# Designing an antibody Fv against phosphate acetyltransferase

Target, phosphate acetyltransferase from Enterobacteriaceae (possibly one domain of it): MSRTIMLIPTGTSVGLTSVSLGVIRAMERKGVRLSVFKPIAQPRSGGDAPDQTTTIVRASSSTTTAAEPLKMSHVESLLSSNQKDVLMEEIIANYHANTQDAEVVLVEGLVPTRKHQFAQALNFEIAKNVER

Starting Fv, with VH and VL each numbered sequentially: VH: EVKLDETGGGLVQPGRPMKLSCVASGFDFSEYRMNWVRQSPEKGLEWVAQISSAFSGGETYYSDSVKGRFTISRDDSKSSVYLQMNNLRVEDMGIYYCTGIFAYYDYWGQGTSVTVSS VL: DVVMTQTPLSLPVSLGDQASISCRSSQSLDVGYYYNYFRWYLQKPGQSPKVLIYKVSNLYSGVPDRFSGSGSGTDFTLKISRVEAEDLGVYFCSQDINRTPTFGGGTKLEIK

Backbone model:
Amino acid sequence: MSRTIMLIPTGTSVGLTSVSLGVIRAMERKGVRLSVFKPIAQPRSGGDAPDQTTTIVRASSSTTTAAEPLKMSHVESLLSSNQKDVLMEEIIANYHANTQDAEVVLVEGLVPTRKHQFAQALNFEIAKNVER
Amino acid sequence: EVKLDETGGGLVQPGRPMKLSCVASGFDFSEYRMNWVRQSPEKGLEWVAQISSAFSGGETYYSDSVKGRFTISRDDSKSSVYLQMNNLRVEDMGIYYCTGIFAYYDYWGQGTSVTVSS
Amino acid sequence: DVVMTQTPLSLPVSLGDQASISCRSSQSLDVGYYYNYFRWYLQKPGQSPKVLIYKVSNLYSGVPDRFSGSGSGTDFTLKISRVEAEDLGVYFCSQDINRTPTFGGGTKLEIK
């Protein structure tokens, strides 16, 4: 029904927000019903501040939707208690709950950082599961 | 299509053991945590045990009512989860379901009946 | 343990009626306002439970839009706008915020 595109960064300096916004604008110009899905908030200020891509999309577009990402503190709690399976269940439930009406879903992958080295493995698992 | 098929139930005397099996198909079994949930008229639906995915280390969790008597295990090569029930009590009788979340949908097997009676 | 309390225990209806079922948890289910762990199930006679609603208000695929869920904190509601014969059975709420799921006692939806 919908098509999913996932942007997967390979490092911290790849400009993911700019690439995401570029793709979003291209799709909007074609009149595509687009939803943006950032699985986990990664604010520049750290902590549980709002996610940059999500905030920009909500502020600058009336037609493109953006789901609320999971807070990093919640994600870190699940990971520290060895609950990766539960974390994946939450991410995929949020994906389906927030993208049912879209023609295209843009998934913005997680930026791997020194503090959040888990991002690459998690991006791979997310990509596998959103194709289903 | 996802399927969960429980087997191994039946009539057992108090104090005796029984082993339940659940064979899964239609998904990548090794990625997901699995549960046993039982149902009786007296207690309704009651969670019994959980085993985490290999992705999460295969850890096991038990309700207090079964700790020390029941053991959950999995064999990912056979897409199967098991419940070894030792020293069964009358309070353990009911329908036992194999359950799990596969992607975003909760799946339940059809259940296998366990009757504990002298 | 989180205790889930459903009301009513039995709900007799006529076909076409509106139905409303309440579930209350002994502690808040708010995990950063996500409620990922709250679900409603329907168990039809002779069948295992089947999920209807996840994350409080989201219909699973194939569930008719006459079903709706709402609530937050400790109080949750399932509504059926027009009951049909296939809706009869026992409804359960469930949570698993601490990995160990608990279930409501059930509400039997039946014909008057």

Nobody has measured binding here; every structure and outcome below is a computed prediction.

## Step 1: VL L59F

VL L59F probably binds more loosely than the starting Fv, our first working design. The CDR-L2 leucine only grazes the target's Q100, and phenylalanine finds no lasting contact. So small a change at the interface hardly explains the loss, and we keep leucine.

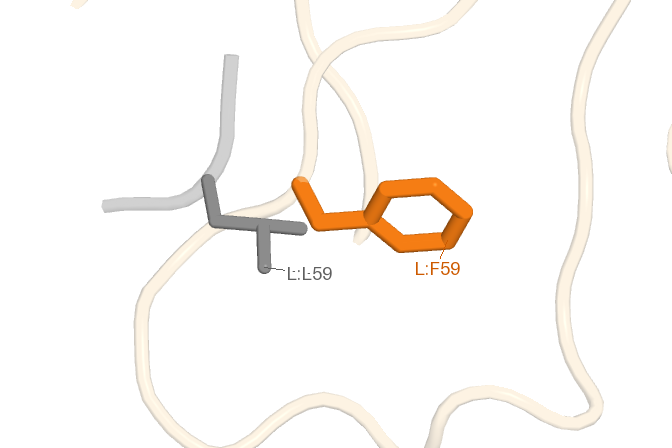
VL L59F, with no target residue near enough to draw; in the close-ups, old side chains are gray, new ones orange and target residues blue. In every panel, a dashed line is a polar contact in that particular model; a bond that most other predictions lack is treated as absent in the text.

## Step 2: VH S56D

Adding VH S56D should weaken binding. This CDR-H2 serine hydrogen-bonds to the target's N82 and D85 and to the backbone of K84 and D85. Aspartate retains the bonds to that backbone, lies along N82 to K84 and forms a salt bridge with K84, but it also brings negative charge close to D85. Repulsion probably outweighs the new bridge, so serine stays.

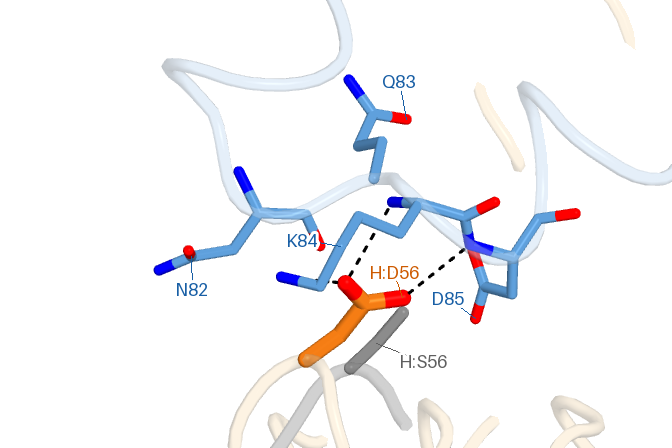
VH S56D beside the target's N82, Q83, K84 and D85.

## Step 3: VH Y104H

The complex with VH Y104H is likely looser than the working design's. Either ring at this CDR-H3 position rests on the target's H96. Elsewhere, VH F55 picks up the target's M88, but VL Y54 loses its hydrogen bond to the A97 backbone and VL K55 leaves A93 and A97. The larger tyrosine may help seat the light chain, and it remains.

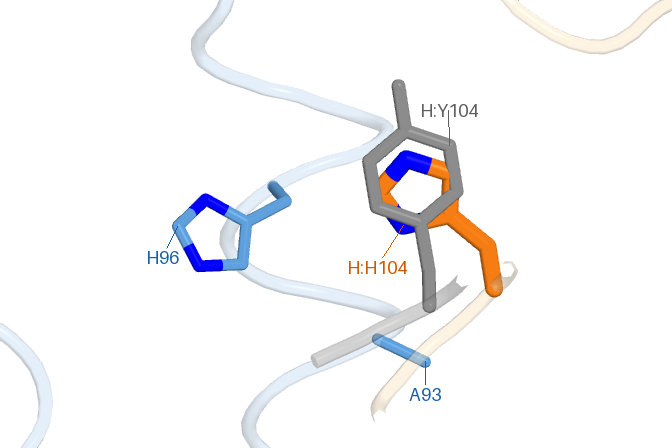
VH Y104H with the target's A93 and H96, the old binder superimposed on the new pose.

## Step 4: VL R99G

Predicted engagement of the target falls sharply with VL R99G. The CDR-L3 arginine forms a salt bridge with the target's D85, hydrogen-bonds to Q83 and lies against Q83 and V86. With glycine, the Fv cannot be placed reliably at all. Either the missing side chain or a floppier loop could be responsible, and the swap is dropped.

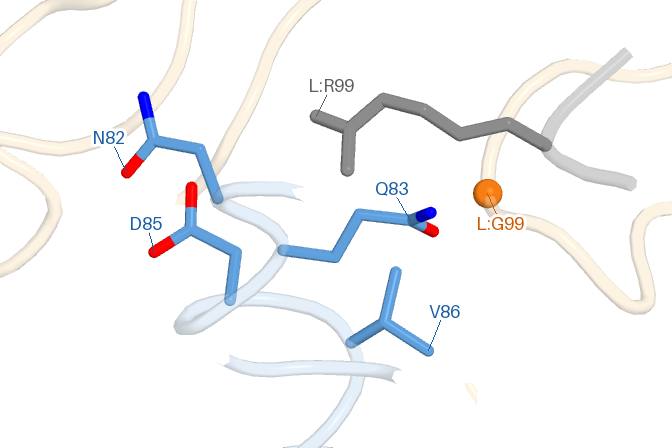
VL R99G near the target's N82, Q83, D85 and V86.

## Step 5: VL R99A

VL R99A, too, is probably far looser than the working design, again with no trustworthy binding mode. Alanine lacks glycine's flexibility, so the common cause appears to be losing the long, positive side chain that reaches the target's D85. Arginine stays.

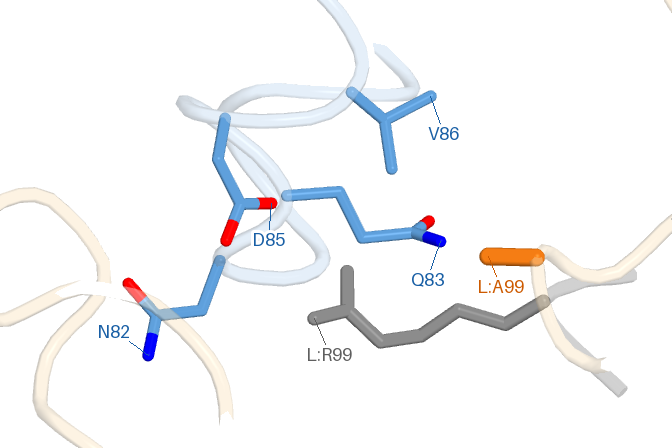
VL R99A near the target's N82, Q83, D85 and V86.

## Step 6: VL Y54F

VL Y54F should make little difference to binding. This framework tyrosine sits against the target's A97 and hydrogen-bonds to its backbone. Phenylalanine gives up the bond but covers both H96 and A97, with small packing changes elsewhere. The hydroxyl looks dispensable, though with nothing gained the working design keeps it.

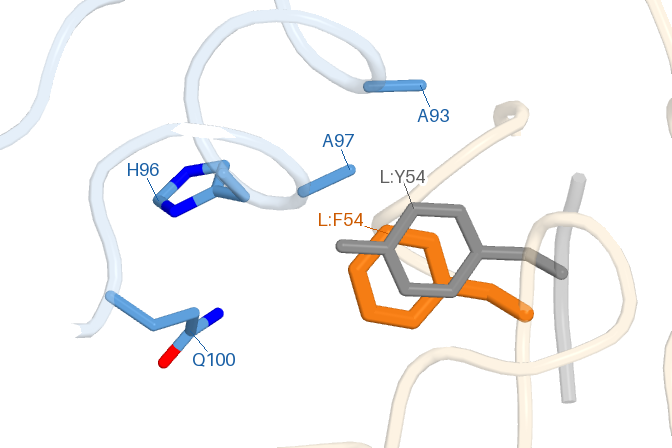
VL Y54F alongside the target's A93, H96, A97 and Q100.

## Step 7: VH S30E/G57N

The Fv bearing VH S30E/G57N likely forms a tighter complex. Neither position, in CDR-H1 and CDR-H2 respectively, holds a steady target contact before or after, but the pose shifts. VH F55 now packs against the target's D85 and M88, and VH R33 against E89. VH E31 gives up its salt bridge with the target's K128 while escaping the like charge of E125, and VH Y32 loses its hydrogen bond to N129.

The benefit may come from this reseating, although we cannot assign it to either swap. Both enter the working design.

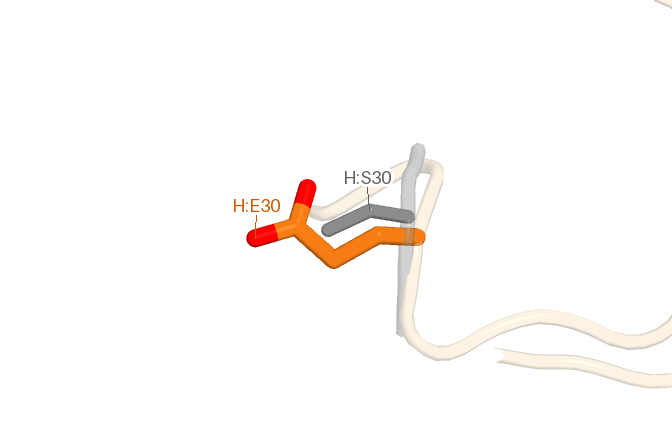
VH S30E, with the old binder superimposed on the new pose and no target residue within drawing range.

## Step 8: VH F55Y/VL Y37E

Modelled engagement weakens with VH F55Y/VL Y37E. In CDR-H2, VH F55 nestles against the target's D85, M88, I92 and N129; tyrosine preserves most of that packing and hydrogen-bonds to N129. In CDR-L1, VL Y37E replaces a hydrogen bond to the target's E90 with a like charge beside it, while VL Y34 and VL Y35 come away from E68 and E90 respectively.

The repulsion is the natural suspect, but neither swap is tested alone. Both are discarded.

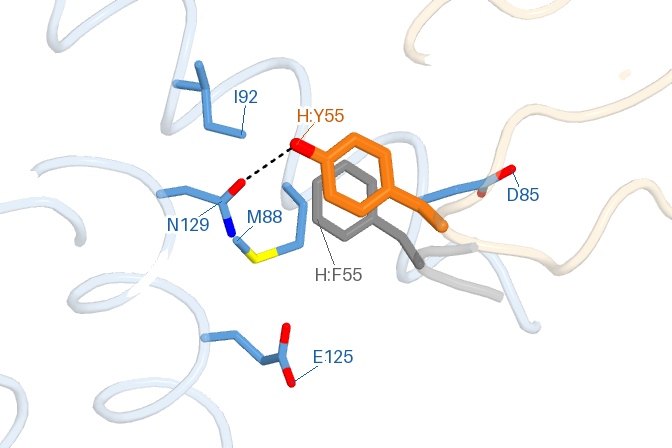
VH F55Y among the target's D85, M88, I92, E125 and N129.

## Step 9: VH F55Q/A103V

VH F55Q/A103V is probably much looser than the working design. Glutamine abandons the target's M88 and I92 patch and merely brushes K84 and E125. In CDR-H3, VH A103 lies against the target's E89 and hydrogen-bonds to it through its own backbone, whereas valine touches A93 instead.

The pose moves and VH F102 leaves the target's I92; new polar contacts with K128 and N82 apparently do not compensate. Losing the ring, crowding in CDR-H3 or both could be the cause, and neither swap is kept.

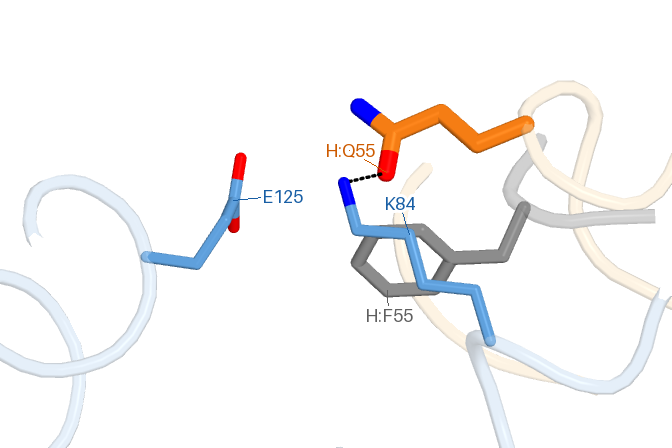
VH F55Q with the target's K84 and E125, the old binder overlaid on the new pose.

## Step 10: VL R99G

Adding VL R99G, now on the VH S30E/G57N background, should weaken binding greatly. Here the arginine hydrogen-bonds to the backbone of the target's N82 and still pairs with D85. Glycine again leaves no dependable pose. The salt bridge is common to both backgrounds, which suggests it is an anchor, and arginine remains.

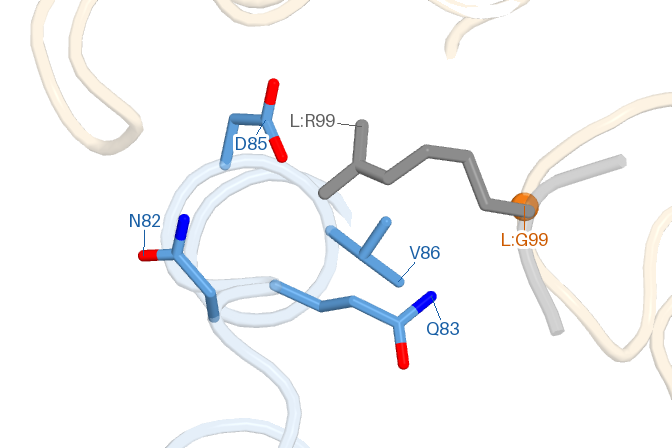
VL R99G next to the target's N82, Q83, D85 and V86.

## Step 11: VH A54F

The complex with VH A54F is likely tighter. The CDR-H2 alanine makes no persistent contact, while phenylalanine reaches the target's R132, and VH E30 now forms a salt bridge with that same residue. An aromatic face suits arginine's flat, charged end and may hold it in place for the glutamate. The swap joins the working design.

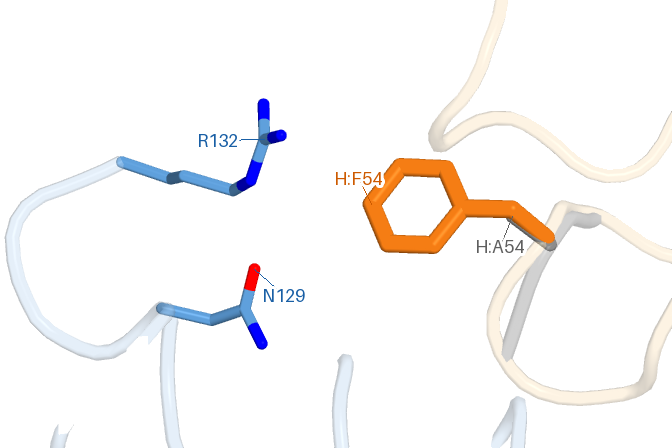
VH A54F with the target's N129 and R132.

## Step 12: VH E31I

Predicted engagement strengthens with VH E31I. This CDR-H1 glutamate has a salt bridge with the target's R132, which isoleucine exchanges for packing; elsewhere, VH E59 loses its hydrogen bond to the target's N82. With VH E30 already answering the arginine's charge, a nonpolar neighbour may be worth more than another acid. We carry this swap forward.

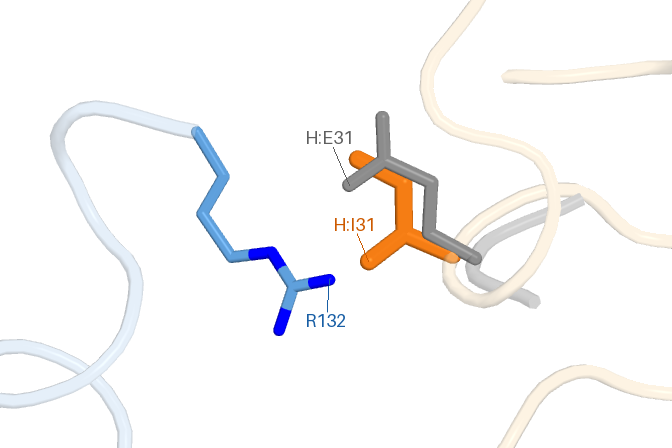
VH E31I against the target's R132.

## Step 13: VL G32S

VL G32S is probably indistinguishable from the working design. The CDR-L1 glycine has no stable contact, and serine only skims the target's H74, seemingly too lightly to matter. Glycine stays.

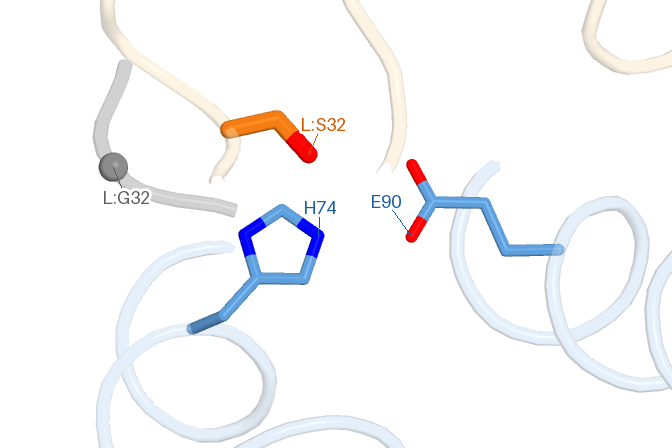
VL G32S near the target's H74 and E90.

## Step 14: VH R33A

VH R33A should make binding much weaker. The CDR-H1 arginine lies against the target's E89 and forms a salt bridge with it, whereas alanine just grazes D85. VH F102 and VH A103 lose their packing on the target's I92 and E89, and VH S52 loses its hydrogen bond to D85.

New contacts from VH I31, VH Y32 and VH S56 do not make up the difference. The arginine seems both to balance the target's charge and to steady neighbouring loops, so we retain it.

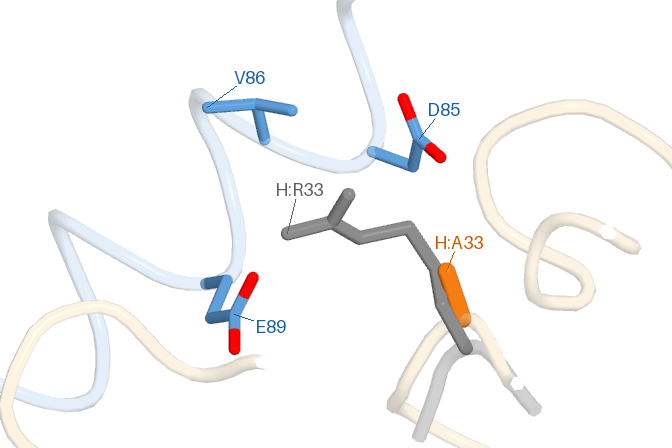
VH R33A with the target's D85, V86 and E89.

## Step 15: VL T100S

The complex with VL T100S is likely no different. Neither side chain at this CDR-L3 position engages the target consistently, and extra packing of VH R33 on the target's D85 brings no clear benefit. Threonine is kept.

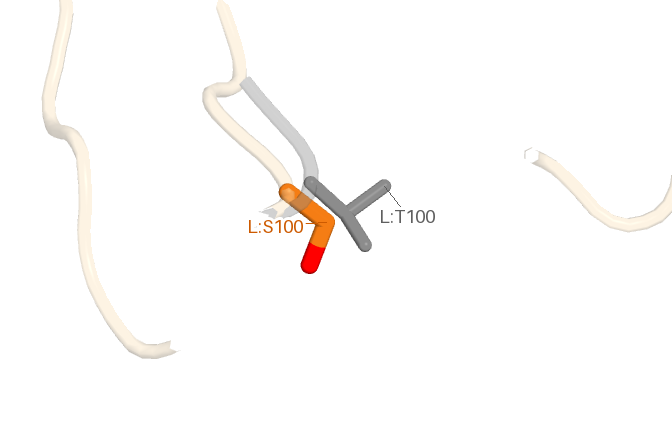
VL T100S, with no target residue close enough to show.

## Step 16: VL V56A

Modelled engagement holds about level with VL V56A. Neither valine nor alanine at this CDR-L2 position has a steady target partner. VL Y34 gains packing against the target's L70, to no evident effect, and the working design is unchanged.

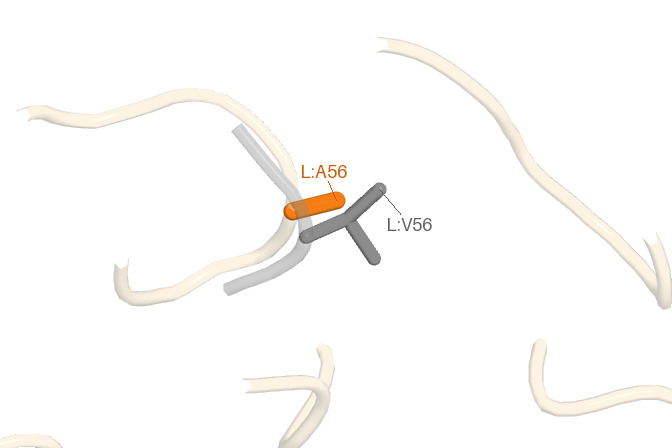
VL V56A, with no target residue near enough to appear.

## The final design

The best design is the one from step 12, carrying VH S30E/E31I/A54F/G57N with the original VL. It is predicted to bind far better than the starting Fv, and its interface is modelled with confidence.

Final sequence: VH: EVKLDETGGGLVQPGRPMKLSCVASGFDFEIYRMNWVRQSPEKGLEWVAQISSFFSNGETYYSDSVKGRFTISRDDSKSSVYLQMNNLRVEDMGIYYCTGIFAYYDYWGQGTSVTVSS VL: DVVMTQTPLSLPVSLGDQASISCRSSQSLDVGYYYNYFRWYLQKPGQSPKVLIYKVSNLYSGVPDRFSGSGSGTDFTLKISRVEAEDLGVYFCSQDINRTPTFGGGTKLEIK

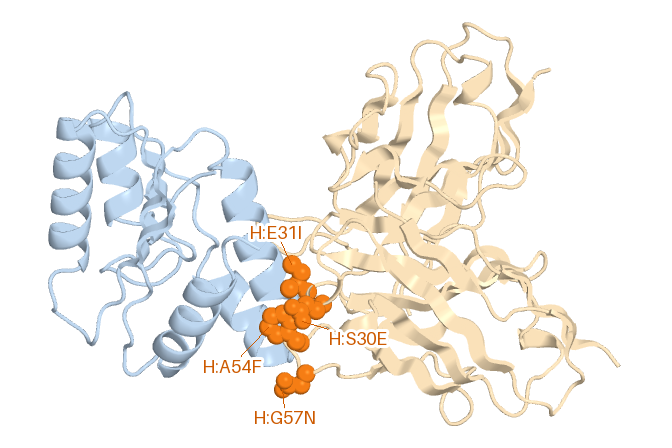
The whole final complex, with the target pale blue, the binder pale orange and side chains that differ from the start as orange spheres.

## What this target wants from a binder

Above all, the predictions favor positive charge facing the target's acidic helix: arginine at VL 99 for D85 and at VH 33 for E89. Neutral hydrogen-bonding groups complete that face, with VH S52 and VH S56 at D85, the backbone of VH A103 at E89, and VL Y37 at E90.

Aromatic rings cover the adjoining surface. VH F55 sits on the target's M88 and I92, VH F102 on E89 and I92, VH Y104 on A93, and VL Y35 on E90. Of these, only VH Y104 is tested alone, and there tyrosine is preferred to histidine.

Around the target's R132, the predictions favor a mixture: acids at VH 28 and VH 30, isoleucine at VH 31 and phenylalanine at VH 54. VH N57 comes along with VH E30, its own contribution unresolved.

They argue against trimming either anchoring arginine, placing an acid beside the target's D85 or, less certainly, E90, and combining glutamine at VH 55 with valine at VH 103. Small swaps at the fringe of VL offer no predicted gain, and phenylalanine at VL 59 is disfavored.